# Fitting a minibinder to a cobalamin adenosyltransferase

A phenylalanine closes the target's chain, placing an aromatic ring at the very tip of the protein and within the site explored here. The target is cob(I)alamin adenosyltransferase, also called cobinamide ATP-dependent adenosyltransferase, from Oscillospiraceae. Its prospective partner is a helical minibinder of 68 residues.

Target sequence: MEKAKVHIYCGDGKGKTTAAIGLSVRSCGRGWPVVLSQFLKGSTSGELNVLRTLPDYHYIPAPTTTCKFIFQMTEQEKADYGRQVRRHFADTVEAVEKYHAKLLVLDEVLDAVAMGMLSDEELADFLRNRPADLEVVMTGRAPTPCTDPLADYITRMQKVRHPFDKGLNARQGVEF

Starting binder: LREAGDRFERRMLQAGGESLSEAEVRQHAQWIKGFPNKLEAYVFLKQLAGRVDDAHRRVVARHIDELQ

The two are predicted to dock like this:
């Protein structure tokens, strides 16, 4: 059979991470080992309370950093943060091997590349050399130059309307 | 925008534990969201959300949700 496929969920619209997690639950429901690796630290999100209980579902949270805002960092501080992100990616690759994952979700990995914290070519090399039965989903605002040609699916979430202009605050259970 | 941002960031970083008010959190979030580079705006809003009290996180999170 042909090699498992690469997906990019991108764009400026709501739904990229939600769609990736939804696919991961589908795969988990078929007995697939799943690794979910997040690359940008965010707020606690409600779906994690459920995902932690799923069999053979392996969640790797985004690297913790005590760093300043990135634009305040010295070159050394940026290099240190980049090393943490590359370590996190290496740990993710190790988990794929350890658990024999059939689905890998790299949540916001494309944004980590765009911010200069992970090498575009290194990520692309991983995709080229991945196990033949490993399906991969990557999320972020846009494909990267090296990963774009490797994707079998590219789905762009385009924002058409958002209630922000009507003053809606984030709501537990929907936005987080 | 740059000078205003530096002043707000300086206050946030200098704080000997003083919490930002809701109005200050709203100002910072609006200022960050106005950045021309939307990826940077998104990342910095997530950084702001990690530094504010839980009570104010919803104010920041609405901007994160709109930009994601």
């Amino acid at each position: 059979m042909e090699k498992a496929k690469v997906h990019i969920y991108c764009g400026d619209g709501k739904g990229k991470t939600t769609a990736a997690i939804g696919l991961s639950v589908r795969s988990c429901g078929r007995g697939w080992p799943v690794v979910l690796s997040q690359f940008l630290k965010g707020s606690t999100s409600g779906e994690l309370n459920v995902l932690r209980t799923l069999p053979d579902y392996h969640y790797i949270p985004a690297p913790t950093t005590t760093c300043k805002f990135i634009f305040q960092m010295t070159e050394q501080e940026k290099a240190d943060y980049g090393r943490q992100v590359r370590r996190h990616f290496a740990d993710t690759v190790e988990a794929v091997e350890k658990y024999h994952a059939k689905l890998l979700v790299l949540d916001e990995v494309l944004d980590a590349v765009a911010m200069g914290m992970l090498s575009d070519e290194e990520l692309a090399d991983f995709l080229r050399n991945r196990p033949a039965d490993l399906e991969v989903v990557m999320t972020g605002r846009a494909p990267t130059p090296c990963t774009d040609p490797l994707a079998d699916y590219i789905t762009r979430m385009q924002k058409v309307r958002h209630p922000f202009d009507k003053g809606l605050n984030a709501r537990q259970g929907v936005e987080f | 925008l740059r000078e205003a941002g530096d002043r707000f960031e300086r206050r946030m970083l200098q704080a000997g534990g003083e919490s930002l008010s809701e109005a200050e959190v709203r100002q910072h979030a609006q200022w960050i969201k106005g950045f021309p580079n939307k990826l940077e705006a998104y990342v910095f809003l997530k950084q702001l959300a990690g530094r504010v009290d839980d009570a104010h996180r919803r104010v920041v999170a609405r901007h994160i949700d709109e930009l994601q």

All the structures and effects on binding below come from computer prediction, with nothing measured at the bench. Each candidate is made from the best design so far, called the parent, and compared with it. Mutations are always in the binder.

## 1. R58Q

Problem: R58Q replaces Arg58 in helix 4 with neutral glutamine. The starting binder has no reliable placement on the target, so its contacts are unknown. Is this candidate predicted to bind more tightly?

Solution: No, predicted binding is essentially unchanged. The placement is still uncertain, and the parent stays.

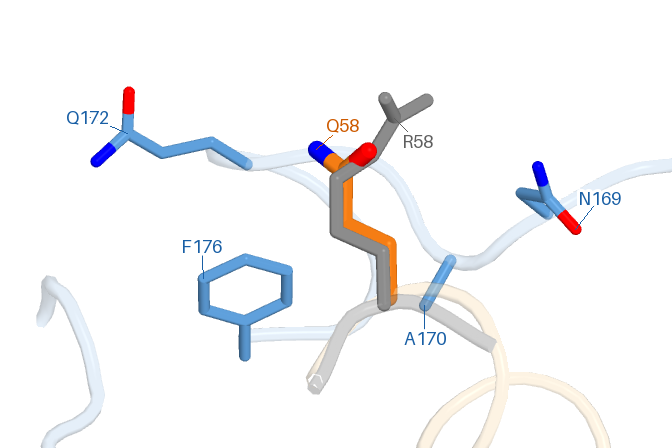
R58Q near target Asn169, Ala170, Gln172 and Phe176, with the old side chain in gray, the new one in orange and target residues in blue. Each close-up shows one of several predicted models, with close polar atoms joined by dashes; the description keeps to bonds found in a majority of the models.

## 2. L48K and R57M

Problem: L48K adds a positive charge to helix 3, while R57M removes one from helix 4. Is binding gained or reduced?

Solution: Reduced, in the prediction. Neither design docks convincingly, so contacts cannot explain the difference. Both mutations are dropped.

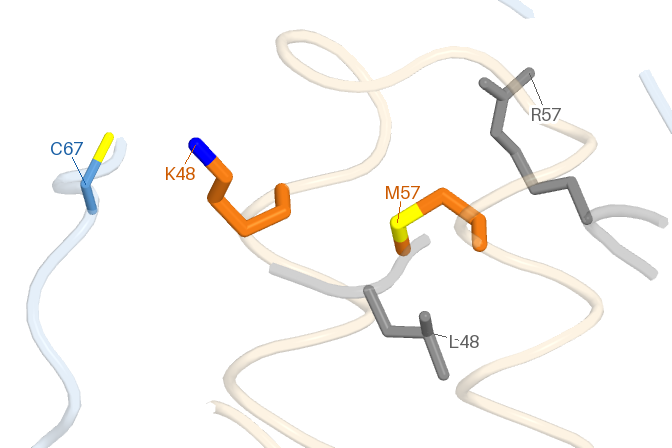
L48K and R57M with target Cys67, the old binder overlaid on the new pose.

## 3. L13M

Problem: L13M trades branched Leu13 in helix 1 for methionine, a more flexible hydrophobic residue. How does it rate?

Solution: Most likely neutral for predicted binding. The binder still lacks a defined position, and the parent is kept.

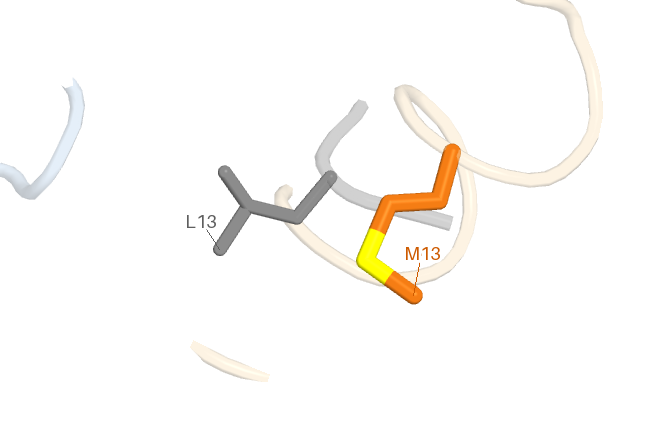
L13M, with the old binder overlaid on the new pose and no target residue near enough to draw.

## 4. E9M, Q47I and R58S

Problem: E9M in helix 1 and Q47I in helix 3 make polar positions hydrophobic, and R58S shortens a side chain in helix 4. Does the candidate bind more tightly than its parent?

Solution: No, modelled binding is weaker. With no trustworthy pose to inspect, the cause is unknown, and all three are discarded.

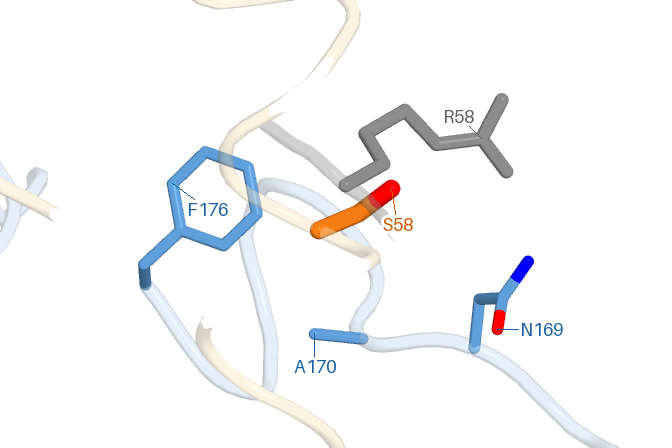
R58S near target Asn169, Ala170 and Phe176.

## 5. E18S, A61E and R62M

Problem: E18S puts serine in a loop. In helix 4, A61E adds an acid and R62M replaces a charged side chain with a hydrophobic one. Is binding gained or reduced?

Solution: Predicted binding is gained, and this becomes the parent. The binder now has a defined pose. Its Met62 nestles against target His162, Leu168, Asn169, Ala170 and Glu175, while its Glu61 hydrogen-bonds to target Ser43 and leans on Phe176. Binder Ser18 makes no lasting contact.

Flexible, uncharged methionine plausibly fits this partly hydrophobic pocket better than arginine, though no single mutation can take the credit.

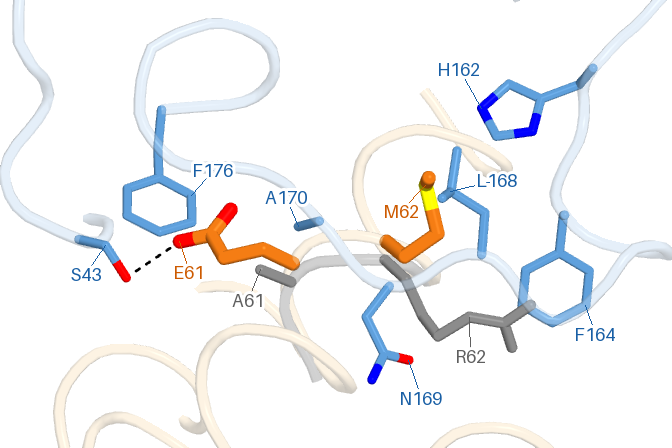
R62M and A61E among target Ser43, His162, Phe164, Leu168, Asn169, Ala170 and Phe176.

## 6. K38E and E66L

Problem: Binder Lys38 in helix 3 grazes target Arg141. Binder Glu66 in helix 4 rests on target His162 and Phe164 and holds Lys159 through a salt bridge and a backbone hydrogen bond. How do K38E and E66L rate?

Solution: Most likely beneficial, according to the prediction, and both carry forward. Binder Glu38 forms a salt bridge with target Arg141. Binder Leu66 gives up the bridge to target Lys159 but keeps the backbone bond and lies against Lys159, His162 and Phe164. Binder Arg7 also engages target Phe164 and Asp165, while a few contacts elsewhere fade.

Pairing opposite charges and setting leucine beside an aromatic ring both make chemical sense, and either could explain the gain.

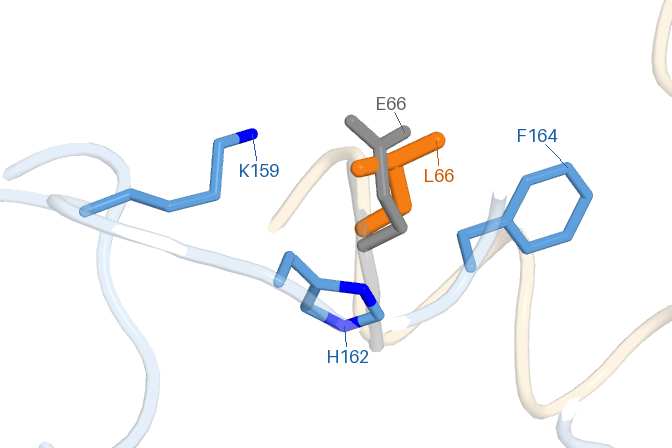
E66L beside target Lys159, His162 and Phe164.

## 7. R11V, R51W and Q68W

Problem: Binder Arg11 in helix 1 hydrogen-bonds to target Asn169 and the backbone of Phe164, Gly167 and Leu168. Binder Arg51 in helix 3 bonds to the target backbone at Cys67 and Lys68, and the binder's terminal Gln68 makes a backbone bond to target Arg141. Do R11V, R51W and Q68W tighten binding?

Solution: No, computed binding is weaker, so the parent stays. Binder Val11 only brushes target Asn169. Binder Trp51 covers target Cys67, Lys68 and Phe69 without hydrogen bonds, while binder Trp68 bonds to target Lys16 and Asp111. Losing the arginines' bonds to the target backbone may outweigh these additions.

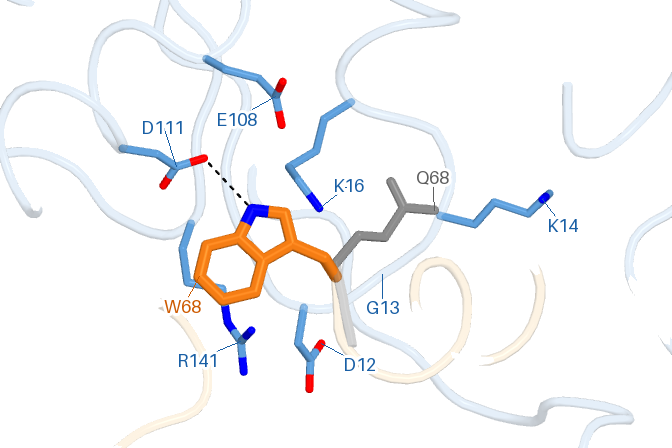
Q68W near target Lys14, Lys16, Glu108, Asp111 and Arg141.

## 8. K46F, E61R and Q68N

Problem: Binder Lys46 in helix 3 touches target Leu40 and pairs with Glu108. Binder Glu61 contacts target Ser43 and Phe176, and binder Gln68 bonds to target Arg141. Is binding gained or reduced with K46F, E61R and Q68N?

Solution: Greatly reduced in the model, and none is kept. Binder Phe46 meets target Lys41 with no salt bridge, binder Arg61 retains only target Phe176, and binder Asn68 merely skims the surface. Each position loses a polar interaction, and the losses probably add up.

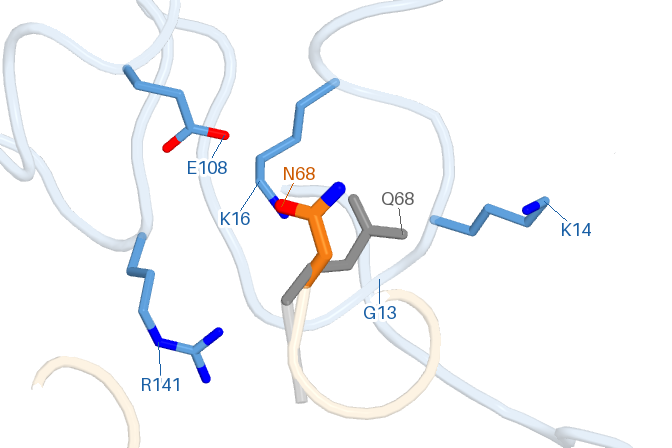
Q68N near target Gly13, Lys14, Lys16, Glu108 and Arg141.

## 9. F35L and M62H

Problem: Phe35, in a binder loop, touches target Phe71. Binder Met62 occupies a pocket lined by target His162, Pro163, Phe164, Leu168, Asn169, Ala170 and Glu175. How do F35L and M62H rate?

Solution: Most likely harmful to predicted binding, so the parent stands. Binder Leu35 still reaches target Phe71. Binder His62 hydrogen-bonds to the backbone of target Leu168 but touches only Phe164, Leu168 and Asn169. A rigid, polar ring may fill the pocket less well, although F35L could contribute too.

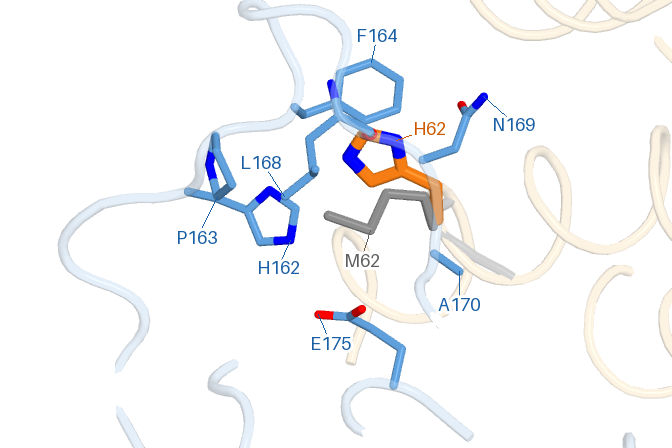
M62H among target His162, Pro163, Phe164, Leu168, Asn169, Ala170 and Glu175.

## 10. R11A and M62R

Problem: R11A trims the arginine that bonds to the target backbone around Gly167, and M62R returns the pocket methionine to its starting identity. Does this candidate bind more tightly?

Solution: No, it is predicted to bind more weakly and is set aside. Binder Ala11 has no stable contact. Binder Arg62 hydrogen-bonds to target Asn169 but misses His162, Pro163, Ala170 and Glu175. Both the lost backbone bonds and the poorer pocket fit are plausible causes.

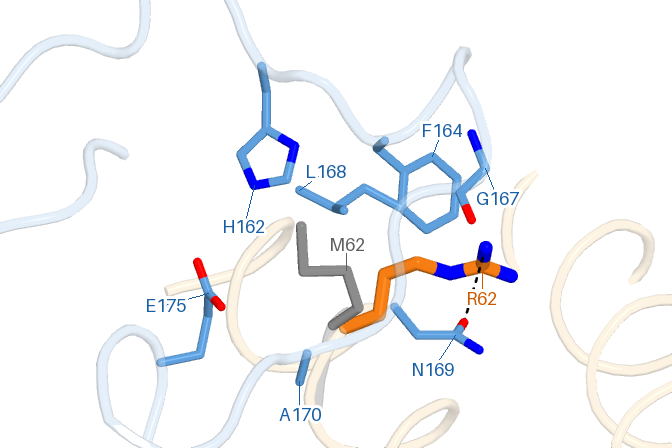
M62R among target His162, Phe164, Gly167, Leu168, Asn169, Ala170 and Glu175.

## 11. E22P

Problem: Binder Glu22 sits early in helix 2 and makes no consistent contact with the target. Is binding gained or reduced with E22P?

Solution: Gained, by a large predicted margin, and this is the new parent. Pro22 has no consistent target contact either, and the only addition is binder Arg58 settling against target Phe176. The contacts hardly explain so large an effect. Proline restricts the backbone and often suits the beginning of a helix, so it may steady the binder's fold.

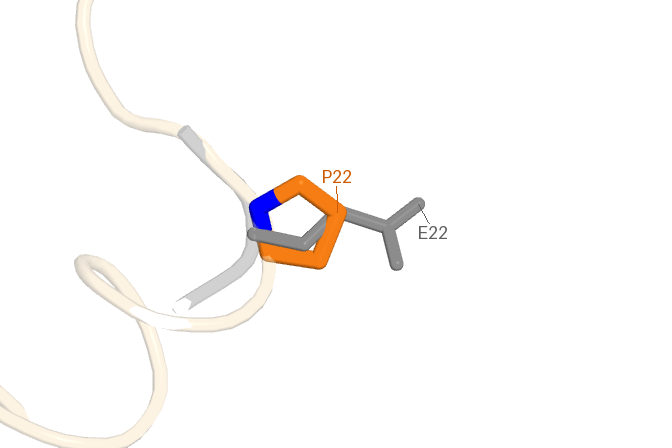
E22P, with no target residue near enough to draw.

## 12. F44W

Problem: Binder Phe44 in helix 3 lies against target Phe69 and Phe71. How does F44W, which enlarges the ring system, rate?

Solution: Most likely harmful, as modelled binding weakens, and phenylalanine stays. Tryptophan touches the same target rings, while binder Arg7 loses its contact with target Phe164. The extra bulk finds no new partner and may nudge the binder out of position.

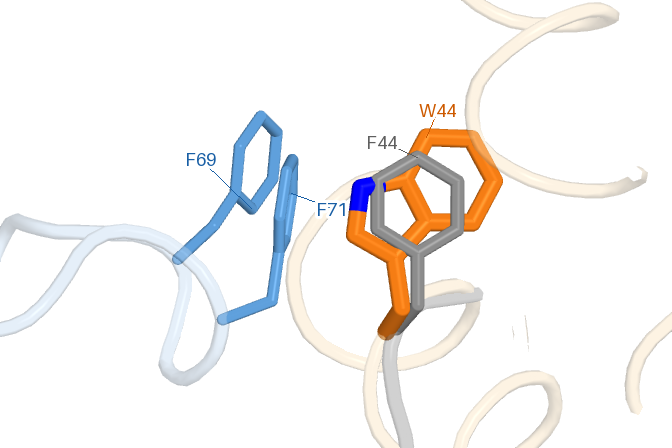
F44W beside target Phe69 and Phe71.

## 13. Q47R, R58K and E61Q

Problem: Binder Gln47 in helix 3 hydrogen-bonds to the target backbone at Lys68 and Ile70. Binder Arg58 bonds to target Ala170 and touches Asn169 and Phe176, and binder Glu61 bonds to target Ser43. Do Q47R, R58K and E61Q tighten binding?

Solution: No, predicted binding is far weaker, and the parent stays. The candidate no longer has a dependable pose. R58K and E61Q look conservative, but hydrogen bonds depend on the exact placement of donors and acceptors. Disturbing all three positions together may be too much.

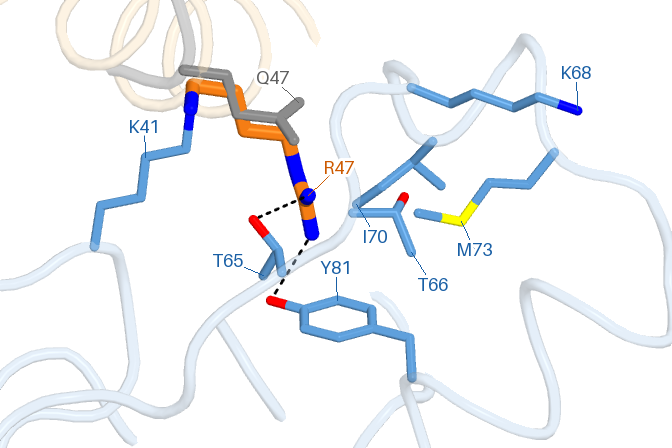
Q47R with target Lys41, Thr65, Thr66, Lys68, Ile70, Met73 and Tyr81.

## 14. Y42R and L48M

Problem: In helix 3, binder Tyr42 touches and hydrogen-bonds to target Glu108, and binder Leu48 presses against target Phe69. Is binding gained or reduced with Y42R and L48M?

Solution: Sharply reduced in the prediction, and both are dropped. Binder Arg42 forms a salt bridge with target Glu108, but binder Met48 scarcely reaches target Phe69, and binder Arg10 and Arg11 lose some polar contacts. Because binder Lys46 already pairs with that glutamate, another positive charge may do little to repay the lost packing.

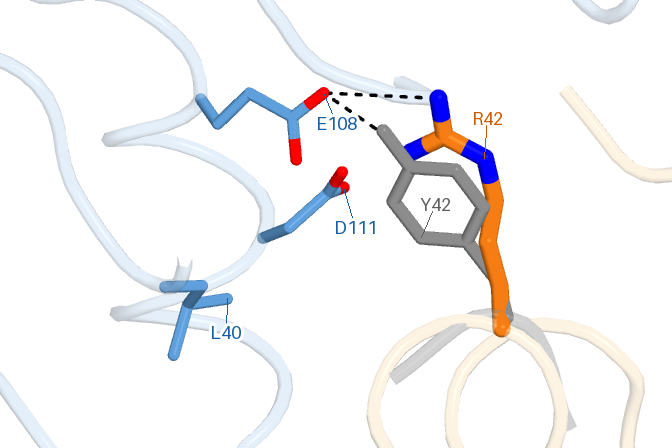
Y42R near target Leu40, Glu108 and Asp111.

## 15. R11A, R58E and M62R

Problem: R11A and M62R again replace the backbone-binding arginine and the pocket methionine. R58E also reverses the charge next to target Asn169, Ala170 and Phe176. How does the set rate?

Solution: Most likely very harmful to computed binding, and it is discarded. Binder Ala11 loses its hold, Arg62 misses much of the pocket, and Glu58 keeps only a backbone-to-backbone bond with target Ala170. The drop is larger than for candidate 10, suggesting that binder Arg58 matters, although the two candidates have different parents.

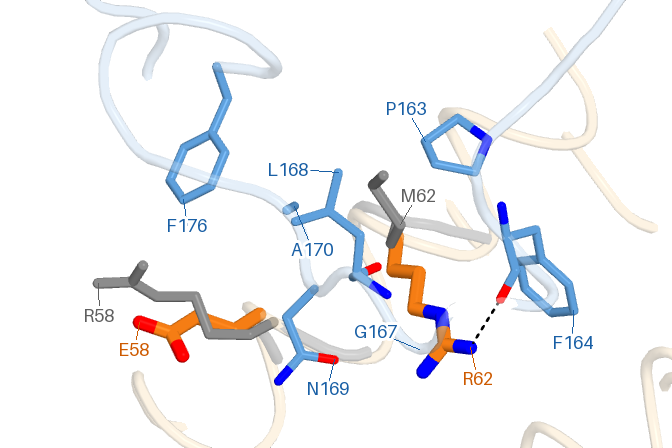
M62R and R58E among target Pro163, Phe164, Gly167, Leu168, Asn169, Ala170 and Phe176.

## 16. M62T

Problem: Binder Met62 reaches across its pocket to target His162, Pro163 and Glu175. Does M62T, with its short, polar side chain, bind more tightly?

Solution: No, binding is expected to be weaker, and methionine stays. Binder Thr62 hydrogen-bonds to the backbone of target Ala170 but packs against only Phe164 and Leu168. Binder Arg10 and Arg11 also lose contacts. This mutation isolates position 62 and suggests that filling the pocket is worth more than an added hydrogen bond, consistent with the histidine and arginine candidates.

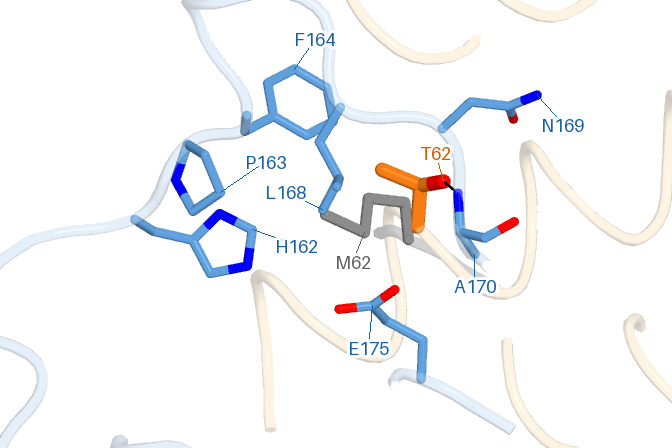
M62T among target His162, Pro163, Phe164, Leu168, Asn169, Ala170 and Glu175.

## What this target wants

The best design is candidate 11, which carries E18S, E22P, K38E, A61E, R62M and E66L. It is predicted to bind far better than the start, with a confidently modelled interface.

Final binder: LREAGDRFERRMLQAGGSSLSPAEVRQHAQWIKGFPNELEAYVFLKQLAGRVDDAHRRVVEMHIDLLQ

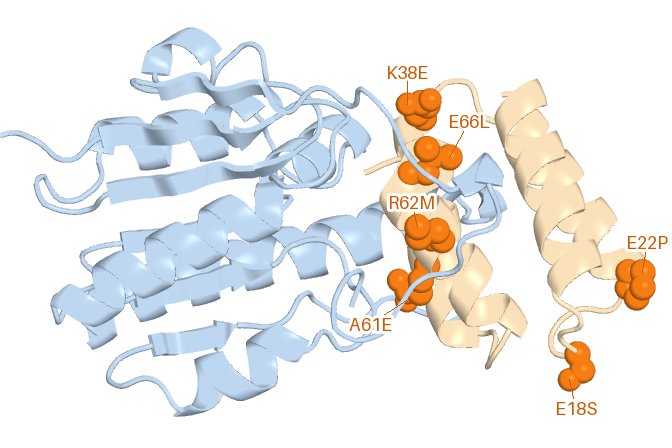
The final complex, with the target in pale blue, the binder in pale orange and side chains that differ from the start as orange spheres.

The predictions favor hydrophobic contact in two main areas. Around target His162 and Phe164, the binder offers long, flexible Met62 and nearby Leu66. At target Phe69 and Phe71, it offers Trp31, Phe35, Phe44 and Leu48. Binder Leu39 and Val43 add packing against target Met115.

The favored polar side chains often reach the target's backbone, as binder Arg11, Gln47, Arg51 and Arg58 do. Binder Tyr42 and Glu61 add hydrogen bonds to target Glu108 and Ser43. Charges are matched too: binder Glu38 with target Arg141, binder Lys46 with target Glu108, and binder Arg7 and Arg10 with target Asp165. Away from the interface, the predictions strongly favor proline at binder position 22.

The clearest things to avoid are threonine at position 62 and tryptophan at 44, each of which weakens predicted binding alone. Evidence from grouped mutations also argues against histidine or arginine at 62, against stripping away the side chains that bond to the target backbone, and against giving up close packing for an extra salt bridge.